# Sequential mutations in a nanobody interface against a putative quinol monooxygenase

The target was a putative quinol monooxygenase from the Klebsiella/Raoultella group.

Target sequence: MGMHVDLLVTLQPREDRVSELHESLLQLREASLAEPGCIDYRLGRAQSPCQKFYLSERWANEQALEKHEGMLHFIEGVQRIEACCLSVEIQKLVWSE

Starting nanobody sequence: EVQLVESGGGLVQPGGSLRLSCAASGYSVGIRNTGWYRQAPGKGREFVAAILRNGGTNYADSVKGRFTISRDNSKNTVYLQMNSLRAEDTAVYYCAAWEFTTTLKIYWGQGTQVTVSS

Co-folded model of the target and the binder:
């Protein structure tokens, strides 16, 4: 319970790769939600004029996140996503009660 | 600065073996995920194998049972033992390293050619 891992990921797409990034993130979300250790996985797109994307992730524990990092769909998805982005920032956080 | 240098590629007959090496600098191989990708002529780059920070391994279905990834922390090197090689294993093999703590960065080596031919 207090051992959940919460991530906020901020993604800045390359100008000509916005649609490709969106599709790649949707595919990653679908696969991630099928993992037993994935509690929540939300994809958001900033309202205009910002072009950023956001992932809000909750994993059952650190071991679930480490297992996720080794899944084929994650490794392949990350390669595609990184290629579509100018930057990706990952932040572990604690949500306020 | 993270740098990855691959070696061990070459020409080998079907059924043969090769061992690839990925010498890392700028980080310790025991604290990041390290893996191998390959790109065959006319195809996109595909995942081959990974060894995770915690020591866990993962393999593409096409290489399971034939390839083994390992690491030697004292030499800061990750290895790919490739056995029972087939023509379809012909590709440029790339070492990659990634971390997921603050940013999504993938570091790539320059690649080493593996050719499986009679």
């Amino acid at each position: 319970m207090g051992m959940h891992v919460d991530l906020l990921v901020t993604l800045q797409p390359r100008e000509d790769r916005v649609s490709e990034l969106h599709e790649s993130l949707l595919q990653l979300r679908e696969a991630s939600l099928a993992e037993p250790g994935c509690i929540d996985y939300r994809l958001g797109r900033a309202q205009s004029p910002c072009q950023k994307f956001y992932l809000s992730e909750r994993w059952a524990n650190e071991q679930a996140l480490e297992k996720h990092e080794g899944m084929l769909h994650f490794i392949e998805g990350v390669q595609r996503i990184e290629a579509c982005c100018l930057s990706v920032e990952i932040q572990k956080l604690v949500w306020s009660e | 600065e993270v740098q990855l240098v691959e070696s061990g590629g070459g020409l080998v007959q079907p059924g043969g073996s090769l061992r690839l090496s990925c010498a890392a600098s700028g980080y310790s191989v025991g604290i990041r995920n390290t893996g191998w990708y390959r790109q065959a002529p006319g195809k996109g780059r595909e995942f081959v194998a990974a060894i995770l920070r915690n020591g866990g391994t993962n393999y593409a279905d096409s290489v399971k049972g034939r390839f083994t990834i390992s690491r030697d922390n004292s030499k800061n090197t990750v290895y790919l033992q490739m056995n029972s090689l087939r023509a379809e294993d012909t590709a440029v093999y790339y070492c990659a390293a990634w971390e997921f703590t603050t940013t999504l960065k993938i570091y790539w080596g320059q690649g080493t050619q593996v050719t499986v031919s009679s």

All structures and binding effects below were computed, not measured, and any of them could be wrong. Residues are numbered sequentially along each chain, not by an antibody scheme.

## 1. I106M

The first mutation replaced I106, a CDR3 residue of the binder that lay against V78 and E82 of the target. It was predicted to be beneficial, and I106M entered the parent sequence. M106 kept both contacts, added Q79, and formed a hydrogen bond from its own backbone to E82. Nearby, binder F47 gained contact with target E76 and L104 with E82, while Y37 lost I75. The longer, flexible methionine side chain probably covered this mixed surface more fully.

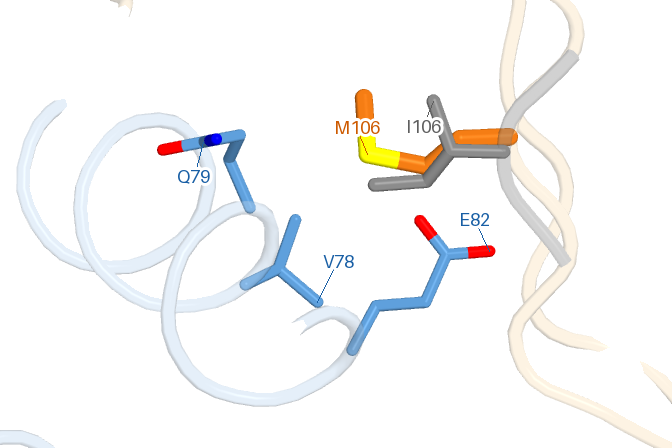
Close-up of I106M, with the old side chain in gray, the new one in orange and target residues V78, Q79 and E82 in blue. Each close-up shows one of several predicted models, with close polar atoms joined by dashes; the text counts only contacts that most of the models share.

## 2. M106R

This design changed the same CDR3 position again. In the parent sequence, M106 touched target V78, Q79 and E82 and hydrogen-bonded to E82 through its backbone. M106R was computed to be strongly unfavorable, and M106 was retained. The model did not settle on a reliable placement for the variant, so its new contacts cannot be read. A likely reason is that arginine's charge suited the hydrophobic V78 poorly, even with acidic E82 close by.

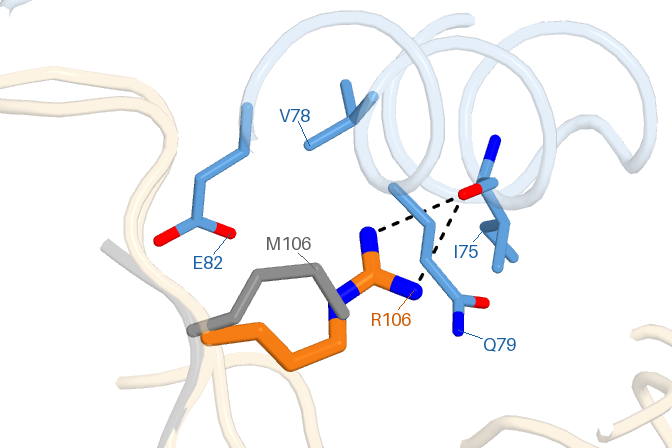
Close-up of M106R with target residues I75, V78, Q79 and E82.

## 3. R53Y and L104E

Two mutations were made together. In CDR2, R53 formed a salt bridge with target E66; in CDR3, L104 sat against V78, E82 and V88. The pair was predicted to destabilize the complex severely, and neither mutation was kept. No dependable pose emerged. R53Y removed a positive charge facing E66, while L104E placed a negative charge near two valines and acidic E82. Either change could plausibly have hurt, and this design alone could not separate them.

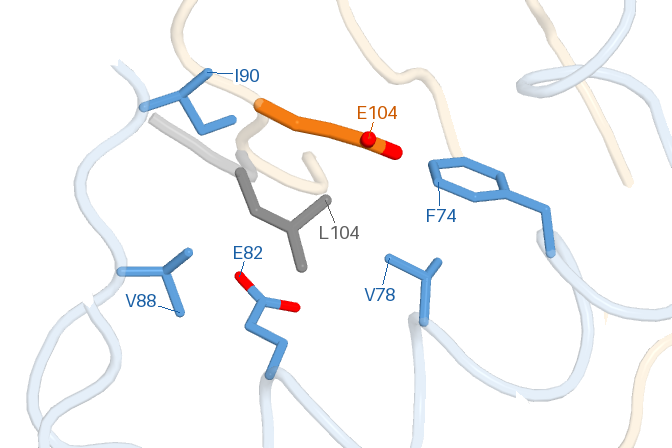
Close-up of L104E, laid onto the earlier design's pose, with target residues F74, V78, E82, V88 and I90.

## 4. F100L

F100, in CDR3, contacted target E69, F74 and I90. Replacing it with leucine left predicted binding essentially unchanged, so the parent sequence stayed as it was. L100 touched the same three residues, and binder L104 gained a backbone-to-backbone hydrogen bond with V88. The result suggests that a hydrophobic side chain was enough here and that an aromatic ring was not required.

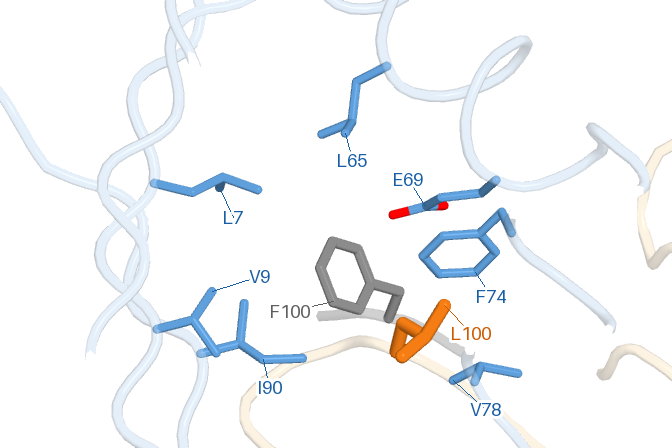
Close-up of F100L with target residues L7, V9, L65, E69, F74, V78 and I90.

## 5. G56D and M106I

G56, in CDR2, had no lasting contact with the target. M106 touched V78, Q79 and E82 and hydrogen-bonded to E82 through its backbone. With G56D and M106I combined, the modelled interaction became weaker, and both were set aside. D56 still made no lasting contact. I106 kept Q79 and E82 but lost V78 and the backbone hydrogen bond. M106I simply undid the first mutation, so the decline fits the loss of methionine; any separate effect of G56D remained unresolved.

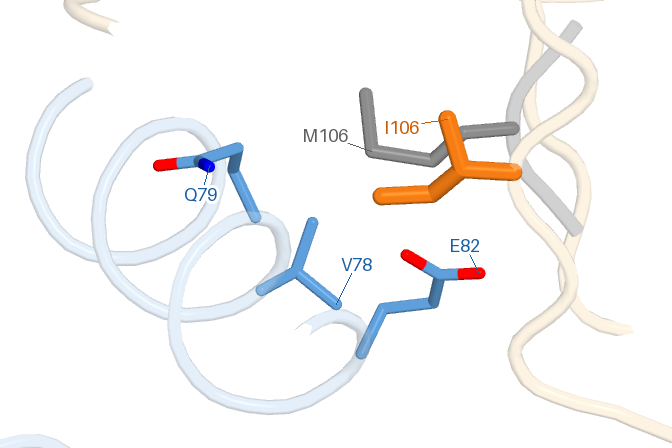
Close-up of M106I with target residues V78, Q79 and E82.

## 6. W98F

In CDR3, W98 rested against target I75. The mutation W98F was predicted to be neutral, and tryptophan remained in the parent sequence. F98 made only marginal contact with I75, and the salt bridge between binder R53 and target E66 disappeared from the model. Phenylalanine is smaller but still aromatic and hydrophobic, which may be why the substitution was tolerated. The contacts do not explain why losing the salt bridge carried no visible cost.

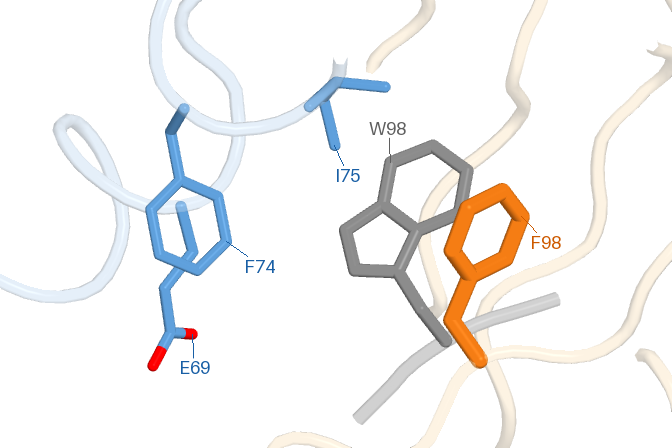
Close-up of W98F with target residues E69, F74 and I75.

## 7. L104H

L104 was in contact with target V78, E82 and V88. Its replacement by histidine was computed to be highly unfavorable, and the parent sequence was left unaltered. The modelled complex lacked a trustworthy arrangement, so no contacts could be assigned to H104. Histidine is more polar than leucine, and it was probably a poor match for the two valines.

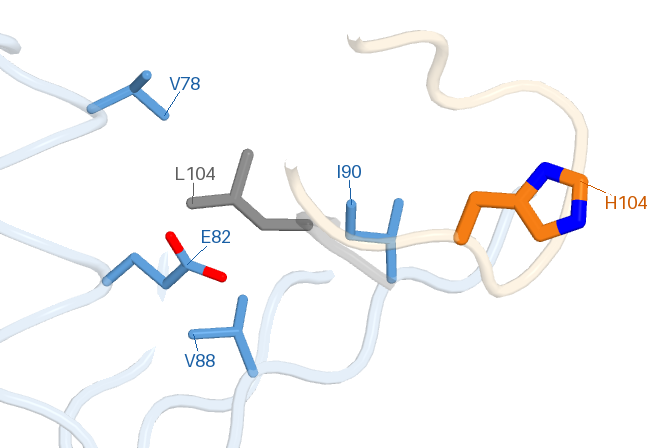
Close-up of L104H, laid onto the earlier design's pose, with target residues V78, E82, V88 and I90.

## 8. N58F

The side chain of N58, in CDR2, hydrogen-bonded to the backbone of target G70. N58F was predicted to be strongly deleterious and was not carried forward. Its pose was too uncertain to show what F58 touched. Phenylalanine cannot make that side-chain hydrogen bond and is considerably bulkier than asparagine; either property could account for the loss.

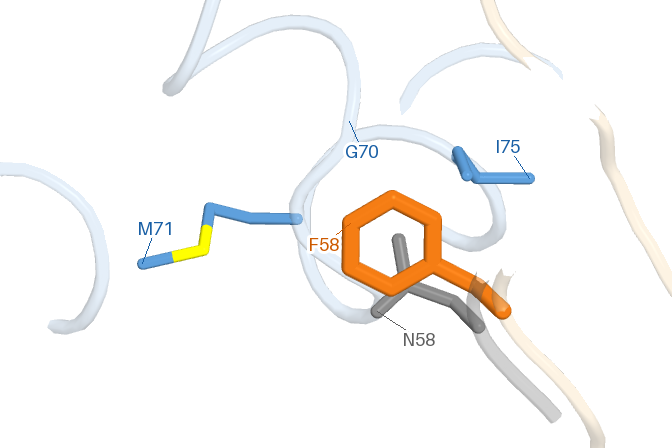
Close-up of N58F with target residues G70, M71 and I75.

## 9. L52I and F100L

This design combined L52I in CDR2 with F100L in CDR3. L52 lay against target G70, and F100 against E69, F74 and I90. Predicted binding was unchanged overall, and the parent sequence was kept. Both new residues preserved the contacts of the old ones. Elsewhere, binder A50 gained I75, N58 gained L72, and L104 gained a backbone-to-backbone hydrogen bond with V88, while T103 lost its side-chain hydrogen bond to the V88 backbone. Both substitutions exchanged one hydrophobic side chain for another, which probably explains the small effect.

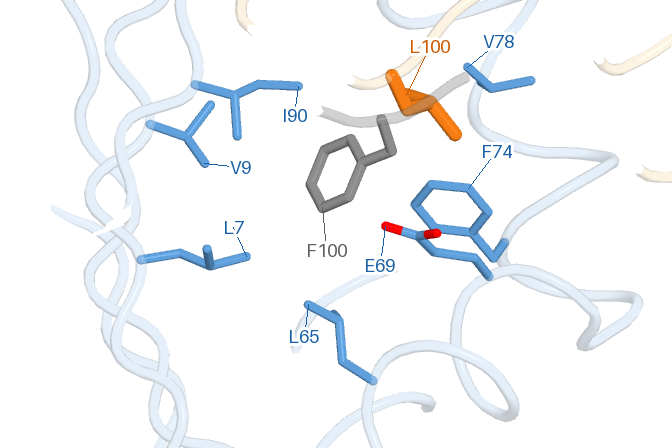
Close-up of F100L with target residues L7, V9, L65, E69, F74, V78 and I90.

## 10. N58T

N58 was again the site of change, with its side chain hydrogen-bonded to the backbone of target G70. The modelled interaction became stronger with N58T, which joined I106M in the parent sequence. T58 retained the hydrogen bond and added contacts with L72 and I75. L104 gained a backbone-to-backbone hydrogen bond with V88, although the R53–E66 salt bridge was lost. Threonine offers both a hydroxyl and a methyl group, a combination that likely suited a site with polar and hydrophobic partners.

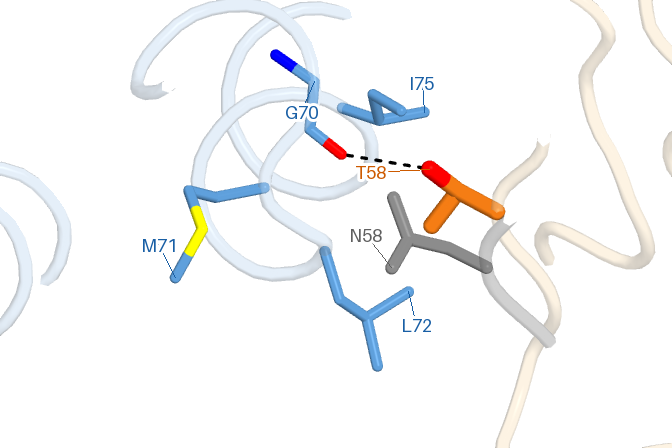
Close-up of N58T with target residues G70, M71, L72 and I75.

## 11. N54A and L104H

N54, in CDR2, hydrogen-bonded to target E66. L104 touched V78, E82 and V88 and shared a backbone-to-backbone hydrogen bond with V88. Changing both was predicted to destabilize the complex strongly, and the parent sequence stood. The pose could not be trusted at either position. L104H had been similarly unfavorable by itself in an earlier parent, so it may account for much of the loss; the contribution of N54A could not be isolated.

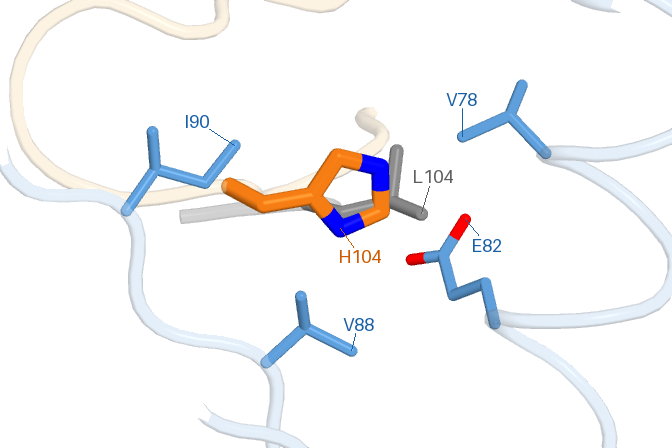
Close-up of L104H with target residues V78, E82, V88 and I90.

## 12. L52G

By this stage L52 made only slight contact with target E69 and G70. L52G was nevertheless computed to be very unfavorable, and L52 was kept. G52 had only a faint contact with E66. Such small differences do not explain so large an effect. Glycine removes the hydrophobic side chain and allows more backbone freedom, which may have disturbed the CDR2 loop.

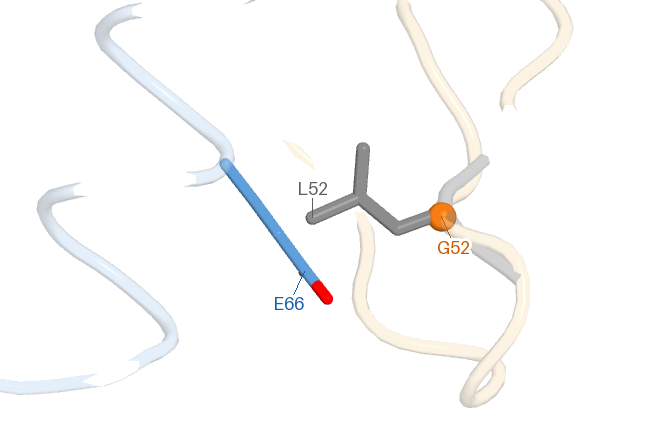
Close-up of L52G, with the old binder laid onto the new pose, and target residue E66.

## 13. L104E

Here L104E was made alone. L104 contacted target V78, E82 and V88 and held a backbone-to-backbone hydrogen bond with V88. The mutation was predicted to be severely deleterious, and leucine was retained. No reliable contacts emerged for E104. Its negative charge was probably unwelcome beside hydrophobic valines and the like-charged E82.

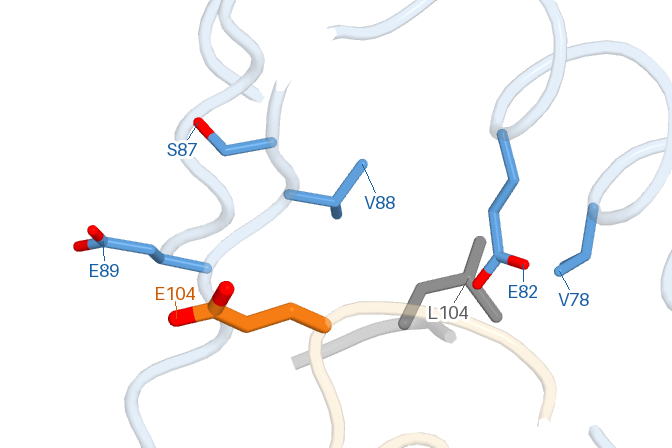
Close-up of L104E with target residues V78, E82, S87, V88 and E89.

## 14. F100L and T103Y

Two CDR3 mutations were combined. F100 contacted target E69, F74 and I90, while the side chain of T103 hydrogen-bonded to the V88 backbone. Predicted binding improved, and both mutations entered the parent sequence alongside I106M and N58T. L100 kept all three contacts. Y103 gave up the V88 hydrogen bond and lay against E89, while binder N54 now rested against E66. F100L alone had been neutral in an earlier parent, so the larger tyrosine may have supplied the gain, but the pair did not prove this.

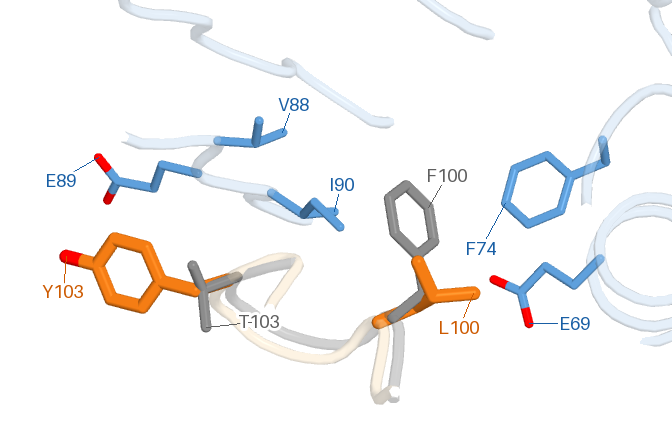
Close-up of F100L and T103Y with target residues E69, F74, V88, E89 and I90.

## 15. N54S

N54 lay against target E66. Predicted binding was reduced by N54S, which was rejected. S54 only grazed E66. Serine is polar like asparagine but shorter, so reduced reach is a reasonable explanation.

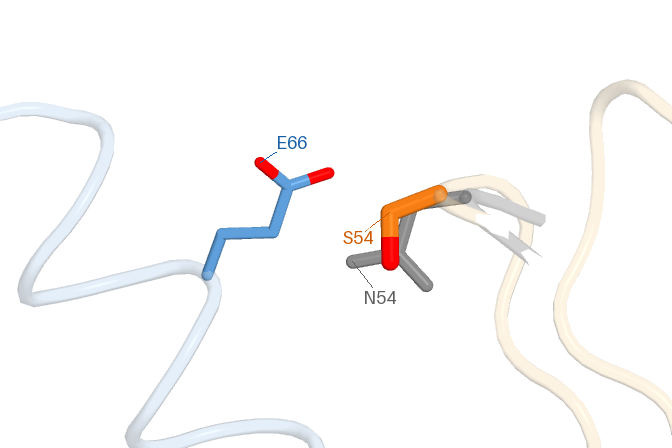
Close-up of N54S with target residue E66.

## 16. A50S

A50, in CDR2, made a slight contact with target I75. A50S was predicted to be strongly deleterious, and alanine stayed. S50 touched I75 just as lightly, but N54 lost E66 and W98 lost I75. The added hydroxyl may have been poorly accommodated near hydrophobic I75, although the direct contact alone does not explain the size of the effect.

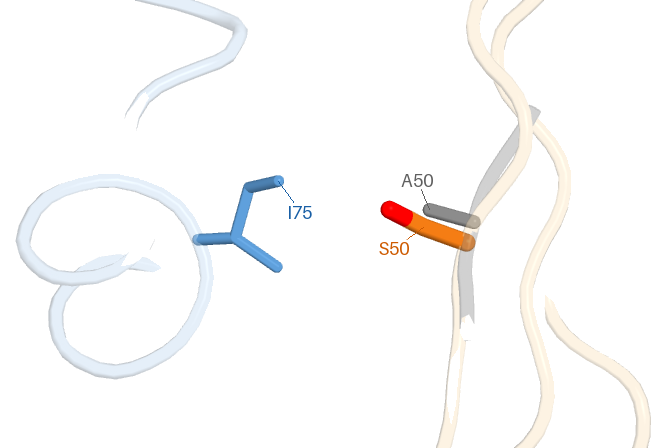
Close-up of A50S with target residue I75.

## 17. L104Y

L104 still contacted target V78, E82 and V88, with its backbone-to-backbone hydrogen bond to V88. The tyrosine variant was computed to be highly unfavorable and was discarded. Its placement was too uncertain for contacts to be assigned. Tyrosine is bulkier than leucine and carries a hydroxyl, so size, polarity or both may have been at fault.

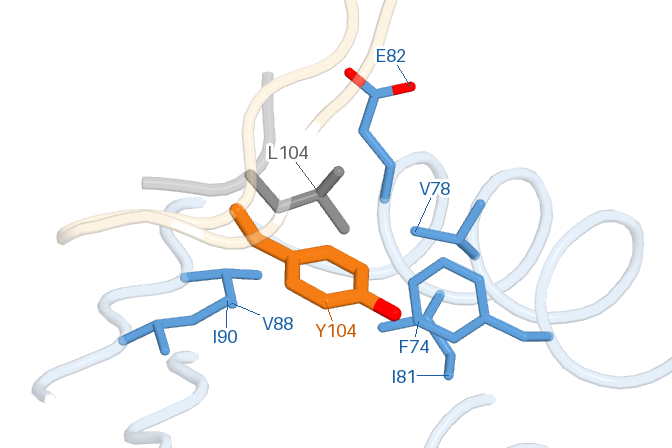
Close-up of L104Y with target residues F74, V78, I81, E82, V88 and I90.

## 18. T102P

T102, in CDR3, shared a backbone-to-backbone hydrogen bond with target I90. T102P was predicted to stabilize the complex and was carried forward. P102 preserved that hydrogen bond. Neighboring T101 gained contact with I90, while L100 lost it. Proline restricts backbone motion, which may have favored a suitable loop shape.

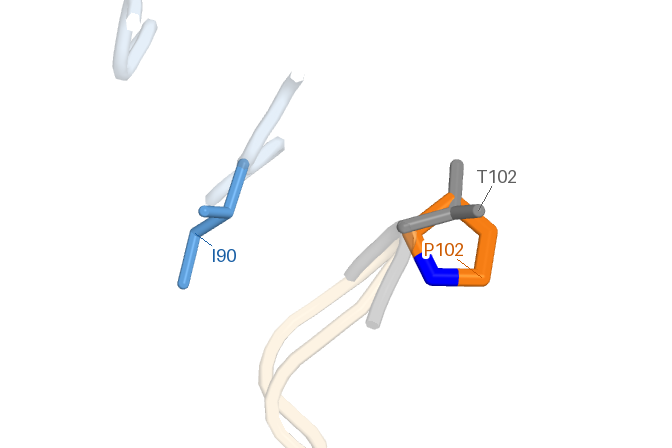
Close-up of T102P with target residue I90.

## Final design

The best design carried I106M, N58T, F100L, T103Y and T102P, and its predicted binding was far better than that of the starting sequence.

Final nanobody sequence: EVQLVESGGGLVQPGGSLRLSCAASGYSVGIRNTGWYRQAPGKGREFVAAILRNGGTTYADSVKGRFTISRDNSKNTVYLQMNSLRAEDTAVYYCAAWELTPYLKMYWGQGTQVTVSS

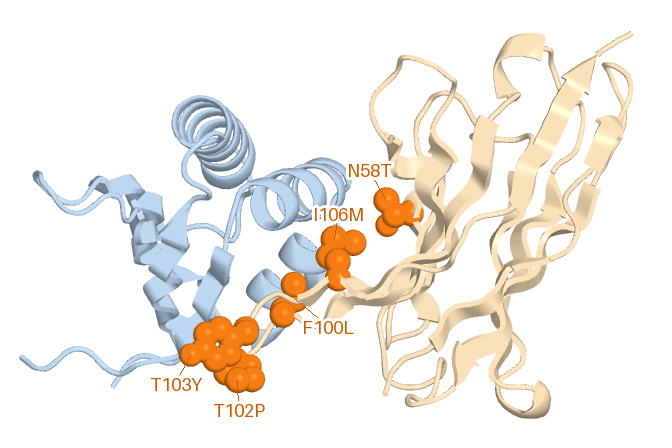
The whole final complex, with the target in pale blue, the binder in pale orange and the side chains that differ from the start as orange spheres.

## What this target wants from a binder

The predictions favored a hydrophobic CDR3 core against target F74, V78, V88 and I90. Binder position 104 was the strictest: leucine was preferred, while glutamate, histidine and tyrosine all appeared in strongly unfavorable designs. Position 100 accepted phenylalanine or leucine, and position 98 tolerated either tryptophan or phenylalanine. At position 106, methionine was favored over isoleucine, and arginine was to be avoided.

Along the CDR3 strand contacts, proline at 102 was favored with its backbone link to I90 intact. Tyrosine at 103 looked promising near E89, but it was tested only together with F100L.

In CDR2, position 58 favored threonine, small enough to fit and able to combine a hydrogen bond to G70 with contacts to L72 and I75; phenylalanine was strongly disfavored. Asparagine at 54 was preferred over serine for reaching E66, while alanine there remained unresolved. Alanine at 50 was favored over serine. Position 52 appeared to need a hydrophobic side chain: isoleucine was tolerated alongside F100L, but glycine was not. The R53–E66 salt bridge seemed dispensable, since it was absent from designs with unchanged or improved predicted binding, though R53 itself was never replaced alone.